Interviewer: The target is Mu-like prophage FluMu protein C from Haemophilus influenzae: MAHYFGGKSFYLPAGDKIKEALRDAQIYQEFNGKNVPDLIKKYRLSESTIYAILRNQRTLQRKRHQMDFNFS

The starting design is a 91-residue minibinder: SLEGIKQAIIFMIDLALIEKGMDEIAEKFTEEADEDFDNAFEIARRYVEAIGSPEALKVFEEMVNLPEDADPEEVAEAGLRLKEAIKKALQ

Computed backbone of the complex, before any changes:
Amino acid sequence: MAHYFGGKSFYLPAGDKIKEALRDAQIYQEFNGKNVPDLIKKYRLSESTIYAILRNQRTLQRKRHQMDFNFS
Amino acid sequence: SLEGIKQAIIFMIDLALIEKGMDEIAEKFTEEADEDFDNAFEIARRYVEAIGSPEALKVFEEMVNLPEDADPEEVAEAGLRLKEAIKKALQ
Repeated sequence: MAHYFGGKSFYLPAGDKIKEALRDAQIYQEFNGKNVPDLIKKYRLSESTIYAILRNQRTLQRKRHQMDFNFS
Repeated sequence: SLEGIKQAIIFMIDLALIEKGMDEIAEKFTEEADEDFDNAFEIARRYVEAIGSPEALKVFEEMVNLPEDADPEEVAEAGLRLKEAIKKALQ
């Protein structure tokens, strides 16, 4: 799933895309290392989708932090 | 599902590498696996083999051999075993 980082002009996603972004961030926040089956049940998403969301969210967070740390 | 097992394997190998501070290798692995998802098991196998731990490879192959209809609990348990085996091998 592509995320938009255009910077200078920003297309706000439609309401569904905003809801998905908030959902994905919440899923990542609730993940504790062991609870993927619980997240599947709670959010009613496929096993594959939950793992993909968790990876994507971690990648986004690491790139943001990496940019901050690599300014040295 | 087969797709679910593949995603779980990628997630757990990625997480194990990141937890051991091997972020650049983890990024290369996930990019390669996402680029060629049909071959994700073979791509993951190459990375696990490169670690050089027979125990980690054994756990990896057990996860690859899960039935496609393994329930999410079975997949999650296998994935955690894979992550911990890789982390132990990288100590």

Where do they meet?

Designer: On the binder's first helix, Phe11 rests against the target's Phe31, Tyr51, Leu54 and Arg55. Binder Asp34, Asp14 and Asp23 form salt bridges with target Arg55, Arg58 and Arg62, respectively. The binder's fifth helix covers target Lys34, Pro37, Ile40 and Glu47. All structures and outcomes here are computed predictions, untested by experiment.

Interviewer: What does I18S+A76E do?

Designer: It is predicted to impair binding. Originally, binder Ile18 lies against target Arg58 and Arg62, and binder Ala76 against target Pro37. Serine may offer the arginine stems too little surface, but the mutant has no reliable pose, and neither replacement can be singled out. Both are dropped.

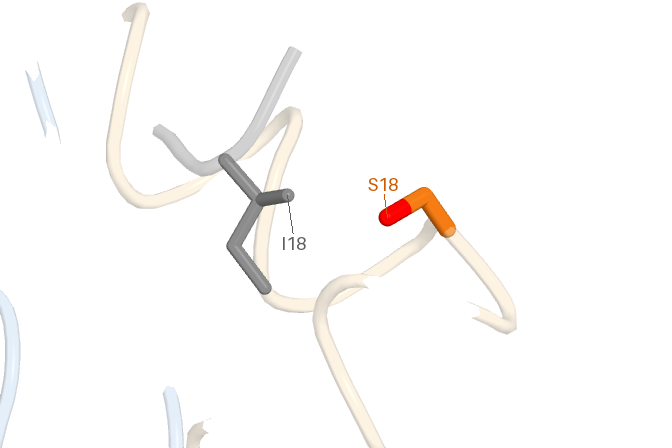
I18S is shown with the old binder laid onto the new pose, old side chain gray and new orange, with no target residue (blue in other close-ups) near enough to draw. In every panel, a dashed line is a polar contact in that particular model; some don't hold up in repeat predictions, and the text doesn't count them.

Interviewer: And A76E alone?

Designer: Predicted binding is essentially unchanged. Glu76 keeps alanine's contact with target Pro37, reaches Lys34 and hydrogen-bonds to the backbone of Asn35 and Val36. Binder Glu3 and Leu80 lose their contacts, perhaps offsetting that gain. This points to Ser18 as the likelier problem before. The starting design stays.

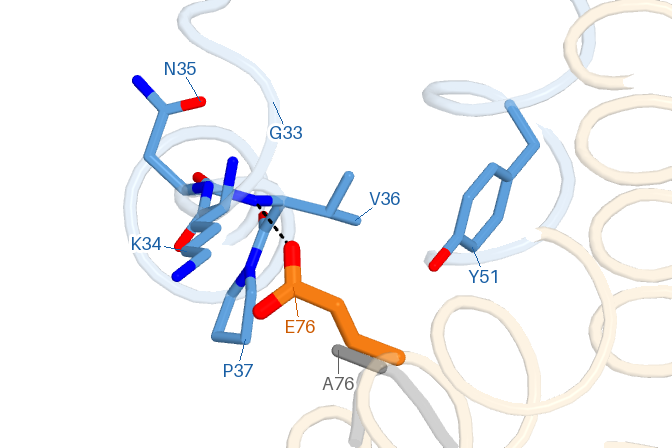
A76E is shown beside target Lys34, Asn35, Val36 and Pro37.

Interviewer: How about F11Y+L15E+F41Y?

Designer: The modelled complex is about as stable, so none is kept. Tyr11 preserves the ring's contacts and adds a hydrogen bond to target Arg58, while Glu15 only grazes that arginine, where leucine had packed. Binder position 41, in the third helix, has no lasting target contact either way.

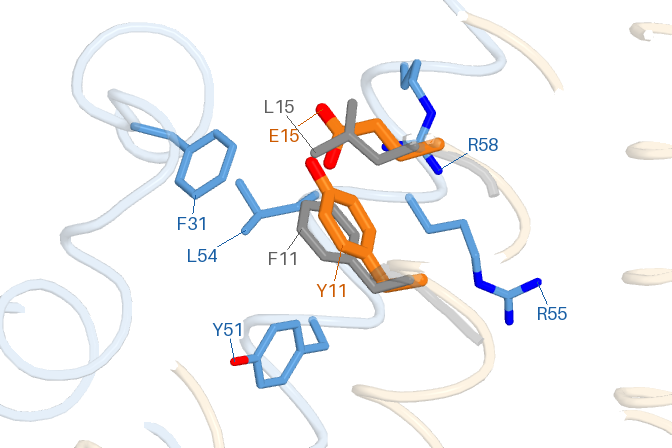
F11Y and L15E are shown with target Phe31, Tyr51, Leu54, Arg55 and Arg58.

Interviewer: What comes of E73Y?

Designer: It makes no appreciable difference to predicted binding and is set aside. Like the glutamate, this fifth-helix tyrosine touches target Pro37, and it adds a hydrogen bond to Asp38. Binder Gln7 and Leu15 lose packing, however, so gains and losses may cancel.

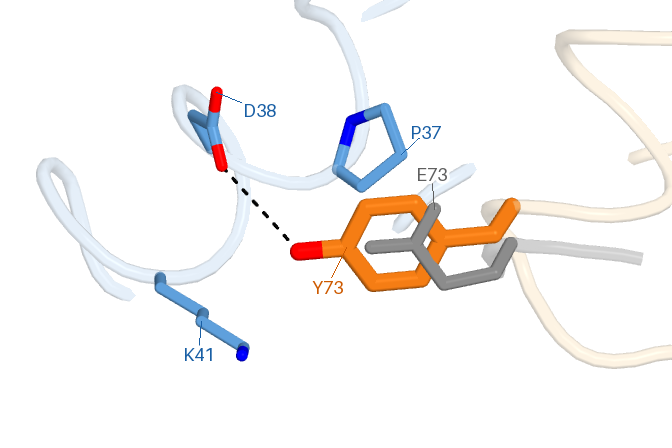
E73Y appears with target Pro37, Asp38 and Lys41.

Interviewer: And D23W+D71H?

Designer: Predicted stability stays level, though the mutant's placement is uncertain. Asp23, in the binder's second helix, had paired with target Arg62, and Asp71, in a binder loop, had brushed target Glu47. Tryptophan cannot form that salt bridge, so the contacts don't explain the tie. Neither replacement is retained.

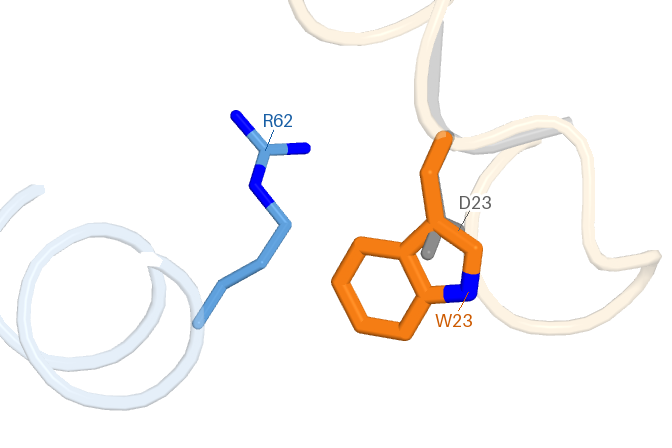
D23W is drawn with target Arg62.

Interviewer: What about P72K?

Designer: This is predicted to destabilize the complex, so proline stays. Binder Pro72 nestles against target Pro37 and Ile40, whereas the mutant cannot be placed with confidence. A compact, nonpolar ring probably suits that patch better than a long, charged chain, and may also help start the fifth helix.

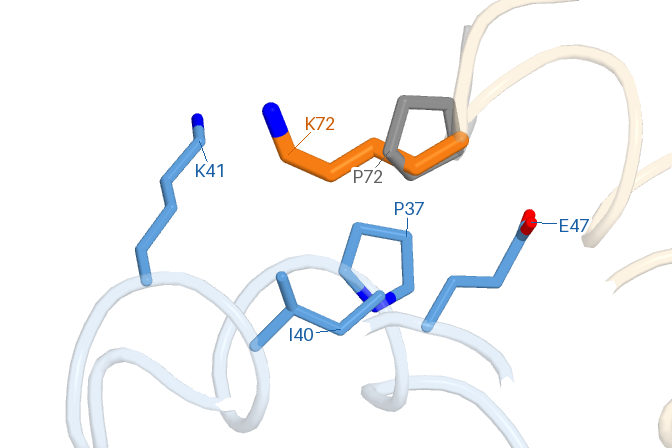
P72K is shown near target Pro37, Ile40, Lys41 and Glu47.

Interviewer: How does I18V+K28R+D71S fare?

Designer: It is predicted to improve binding and becomes the best design so far. Val18 keeps isoleucine's contact with target Arg58 but loses Arg62. Binder position 28 still makes no steady contact, and position 71 still skims target Glu47. Elsewhere, binder Gln7, Asp14 and Leu15 gain contacts with target Ala52, Arg62 and Phe31, respectively. The first helix may sit better, but no single replacement can take the credit.

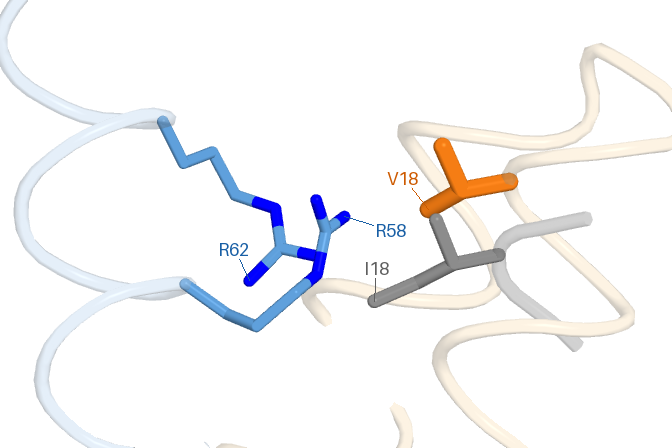
I18V is shown with target Arg58 and Arg62.

Interviewer: On that background, what does L15D+A26Q+P72Y do?

Designer: It is predicted to destabilize the complex severely and is discarded. Binder Leu15 had touched target Phe31, Ala26 had grazed target Arg62, and Pro72 had covered target Pro37 and Ile40. No dependable pose emerges. A charge beside Phe31 or a bulky ring in place of proline could each be responsible.

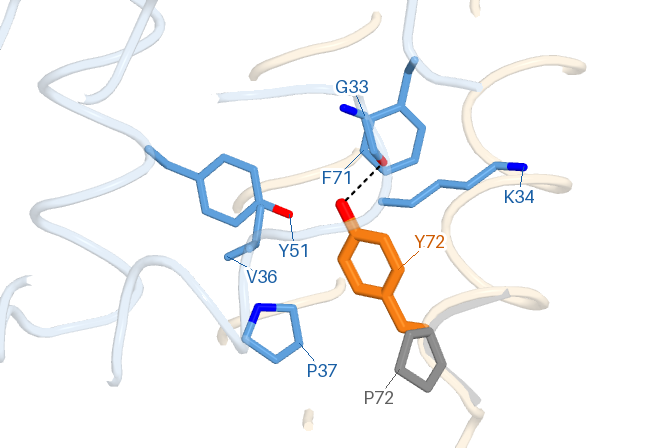
P72Y is shown near target Lys34, Val36, Pro37 and Tyr51, with the old binder laid onto the new pose.

Interviewer: And D14E+V18E?

Designer: The pair is predicted to stabilize the complex, and both carry forward. Asp14 had formed salt bridges with target Arg58 and Arg62; Glu14 lies along Arg58 and keeps the bridge to Arg62. Where valine merely touched Arg58, Glu18 pairs with both arginines. Glutamate's reach and negative charge plausibly suit this basic patch, though the two contributions aren't separated.

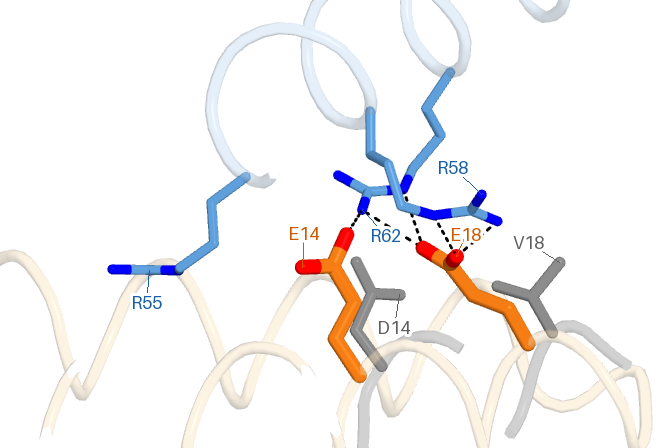
D14E and V18E appear with target Arg55, Arg58 and Arg62.

Interviewer: What happens with I5K+V75Y?

Designer: Predicted binding is greatly impaired, and both are rejected. Binder Val75 had rested against target Glu47, which binder Ile5 only just reached. The mutant's pose is unresolved. Tyrosine may be too large, or lysine may disturb the binder's own packing.

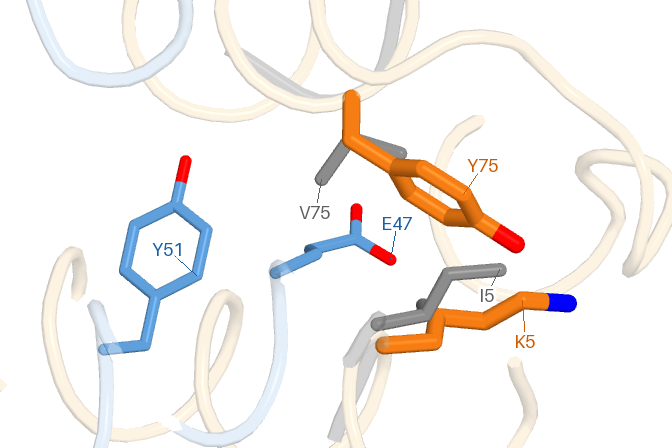
V75Y and I5K are drawn with target Glu47 and Tyr51.

Interviewer: What does A76E do on the best design so far?

Designer: Here it is predicted to improve binding, and it is kept. Alanine touched only target Pro37; glutamate again adds Lys34 and hydrogen bonds to the backbone of Asn35 and Val36. A carboxylate is a good partner for backbone NH groups. This time no contacts are lost elsewhere, which may explain the different outcome.

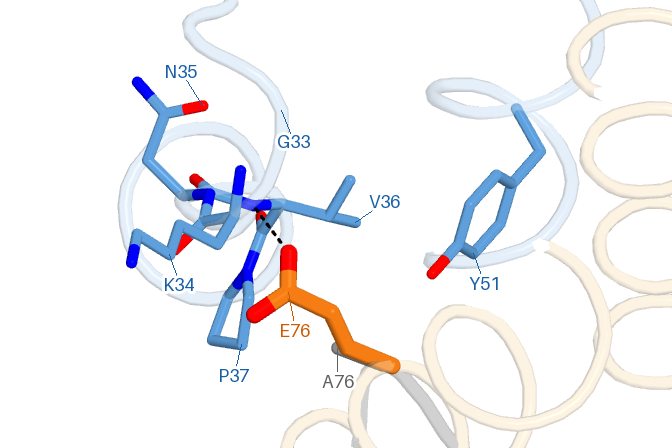
A76E is shown along the target stretch from Gly33 to Pro37, with Tyr51.

Interviewer: How about Q7V+E18F+P72F?

Designer: The complex is predicted to be strongly destabilized, so none survives. Binder Gln7 had touched target Ser48 and Ala52 and hydrogen-bonded to Arg55, while binder Glu18 paired with target Arg58. Nonpolar side chains can make neither bond, and Pro72 is gone too. Without a trustworthy pose or separate mutants, the damage can't be apportioned.

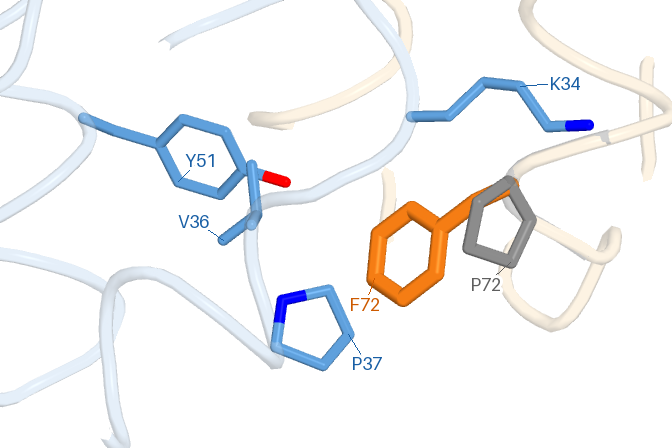
P72F appears near target Lys34, Val36, Pro37 and Tyr51, with the old binder overlaid on the new pose.

Interviewer: And G4S+L15E+K20Y?

Designer: These first-helix replacements leave predicted binding much as it is and are not adopted. Where glycine hardly reached the target, Ser4 hydrogen-bonds to its Glu47 and the backbone of Ser48. Glu15 touches target Arg58 as leucine did and adds a salt bridge, while position 20 stays out of steady contact. Binder Glu27, Glu76 and Leu80 lose some packing, possibly balancing the new bonds.

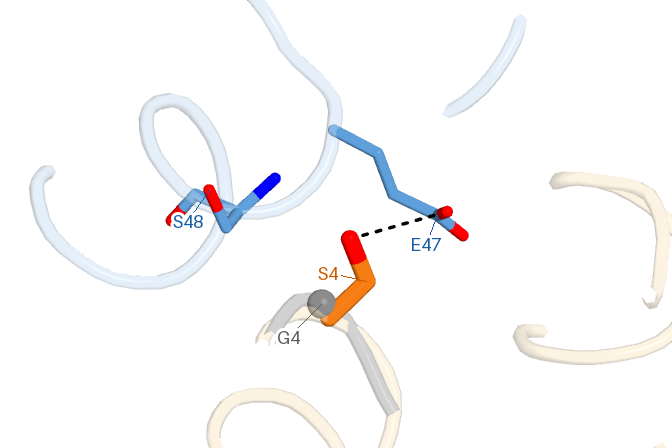
G4S is shown with target Glu47 and Ser48.

Interviewer: What is the effect of Q7K+E73Y?

Designer: It is predicted to impair binding, and both are dropped. Lys7 still touches target Ala52 but loses Ser48 and the hydrogen bond to Arg55. Tyr73 stays on target Pro37 and hydrogen-bonds to Lys41. Since E73Y was neutral earlier, albeit on another background, suspicion falls on lysine's positive charge near Arg55.

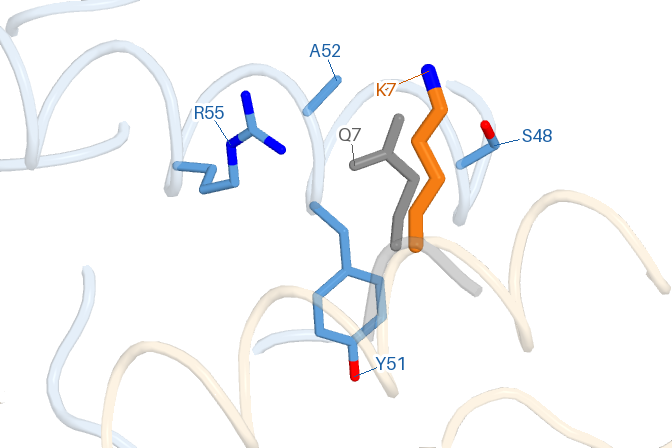
Q7K is drawn with target Ser48, Tyr51, Ala52 and Arg55.

Interviewer: And Q7N?

Designer: That is predicted to destabilize the complex, so glutamine stays. Asn7 hydrogen-bonds to target Ser48 as well as Arg55, but gives up glutamine's packing against Ser48 and Ala52. Binder Phe11 also loses touch with target Arg58. The shorter chain may secure its bonds at the expense of overall fit.

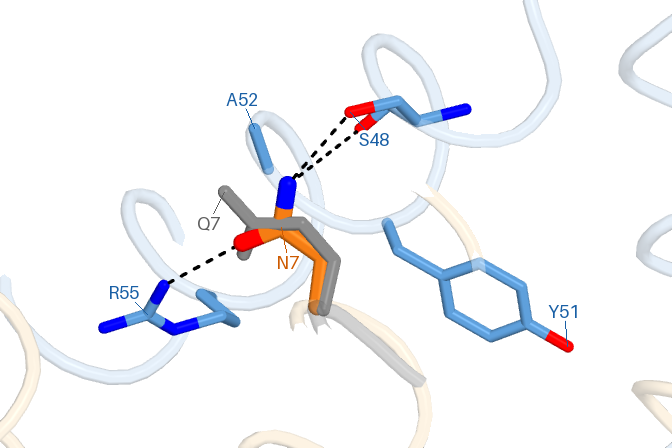
Q7N appears beside target Ser48, Tyr51, Ala52 and Arg55.

Interviewer: What about F11W+E27M+P72H?

Designer: It is predicted to impair binding drastically and is discarded. Binder Phe11 had sat among target Phe31, Tyr51, Leu54, Arg55 and Arg58, second-helix Glu27 had paired with target Arg62, and Pro72 had met target Pro37 and Ile40. The mutant finds no convincing placement. Tryptophan may crowd its site and methionine removes a charge, but losing proline could also account for it.

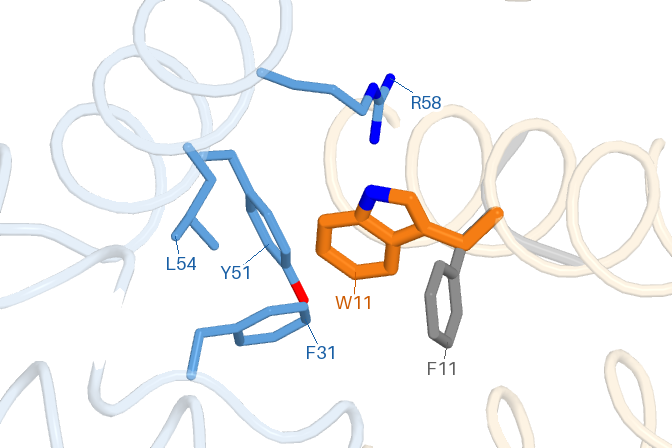
F11W is shown with target Phe31, Tyr51, Leu54 and Arg58, with the old binder laid onto the new pose.

Interviewer: Which design is best overall?

Designer: The one carrying D14E+I18E+K28R+D71S+A76E relative to the start: SLEGIKQAIIFMIELALEEKGMDEIAERFTEEADEDFDNAFEIARRYVEAIGSPEALKVFEEMVNLPEDASPEEVEEAGLRLKEAIKKALQ

Together, these replacements are predicted to improve binding greatly, with moderate confidence in the modelled interface.

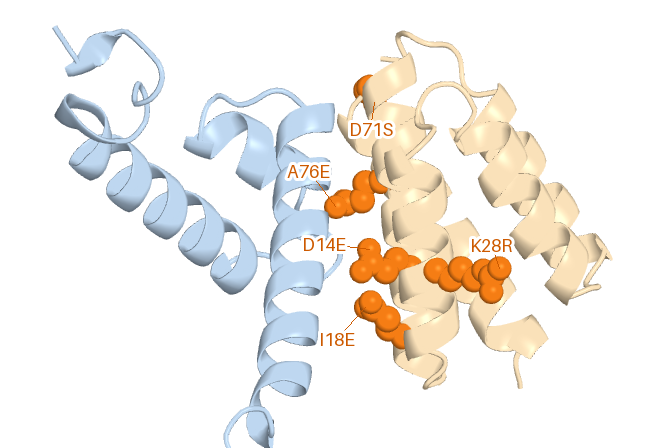
The whole final complex is shown with the target pale blue, the binder pale orange and the side chains that differ from the start as orange spheres.

Interviewer: So what does this target want from a binder?

Designer: The predictions favor nonpolar packing flanked by acidic side chains. Binder position 11 holds an aromatic ring against target Phe31, Tyr51 and Leu54: phenylalanine, with tyrosine apparently tolerated. Acids face the target's arginines. In the final model, binder Glu14 lies along Arg58, Glu18 pairs with it, Glu27 pairs with Arg62 and Asp34 with Arg55. At binder position 7, glutamine is favored over lysine or asparagine, probably because it combines packing with a hydrogen bond.

On the fifth helix, the predictions favor keeping compact Pro72 and Val75 and, on a suitable background, placing Glu76 against the backbone of target Asn35 and Val36. They argue most consistently against replacing Pro72, since every mutant lacking it fares worse, although only lysine is tested alone. Tryptophan at 11, tyrosine at 75 and serine at 18 are suspect, on evidence from combined replacements only. Added hydrogen bonds tend to bring no predicted benefit when packing is lost elsewhere.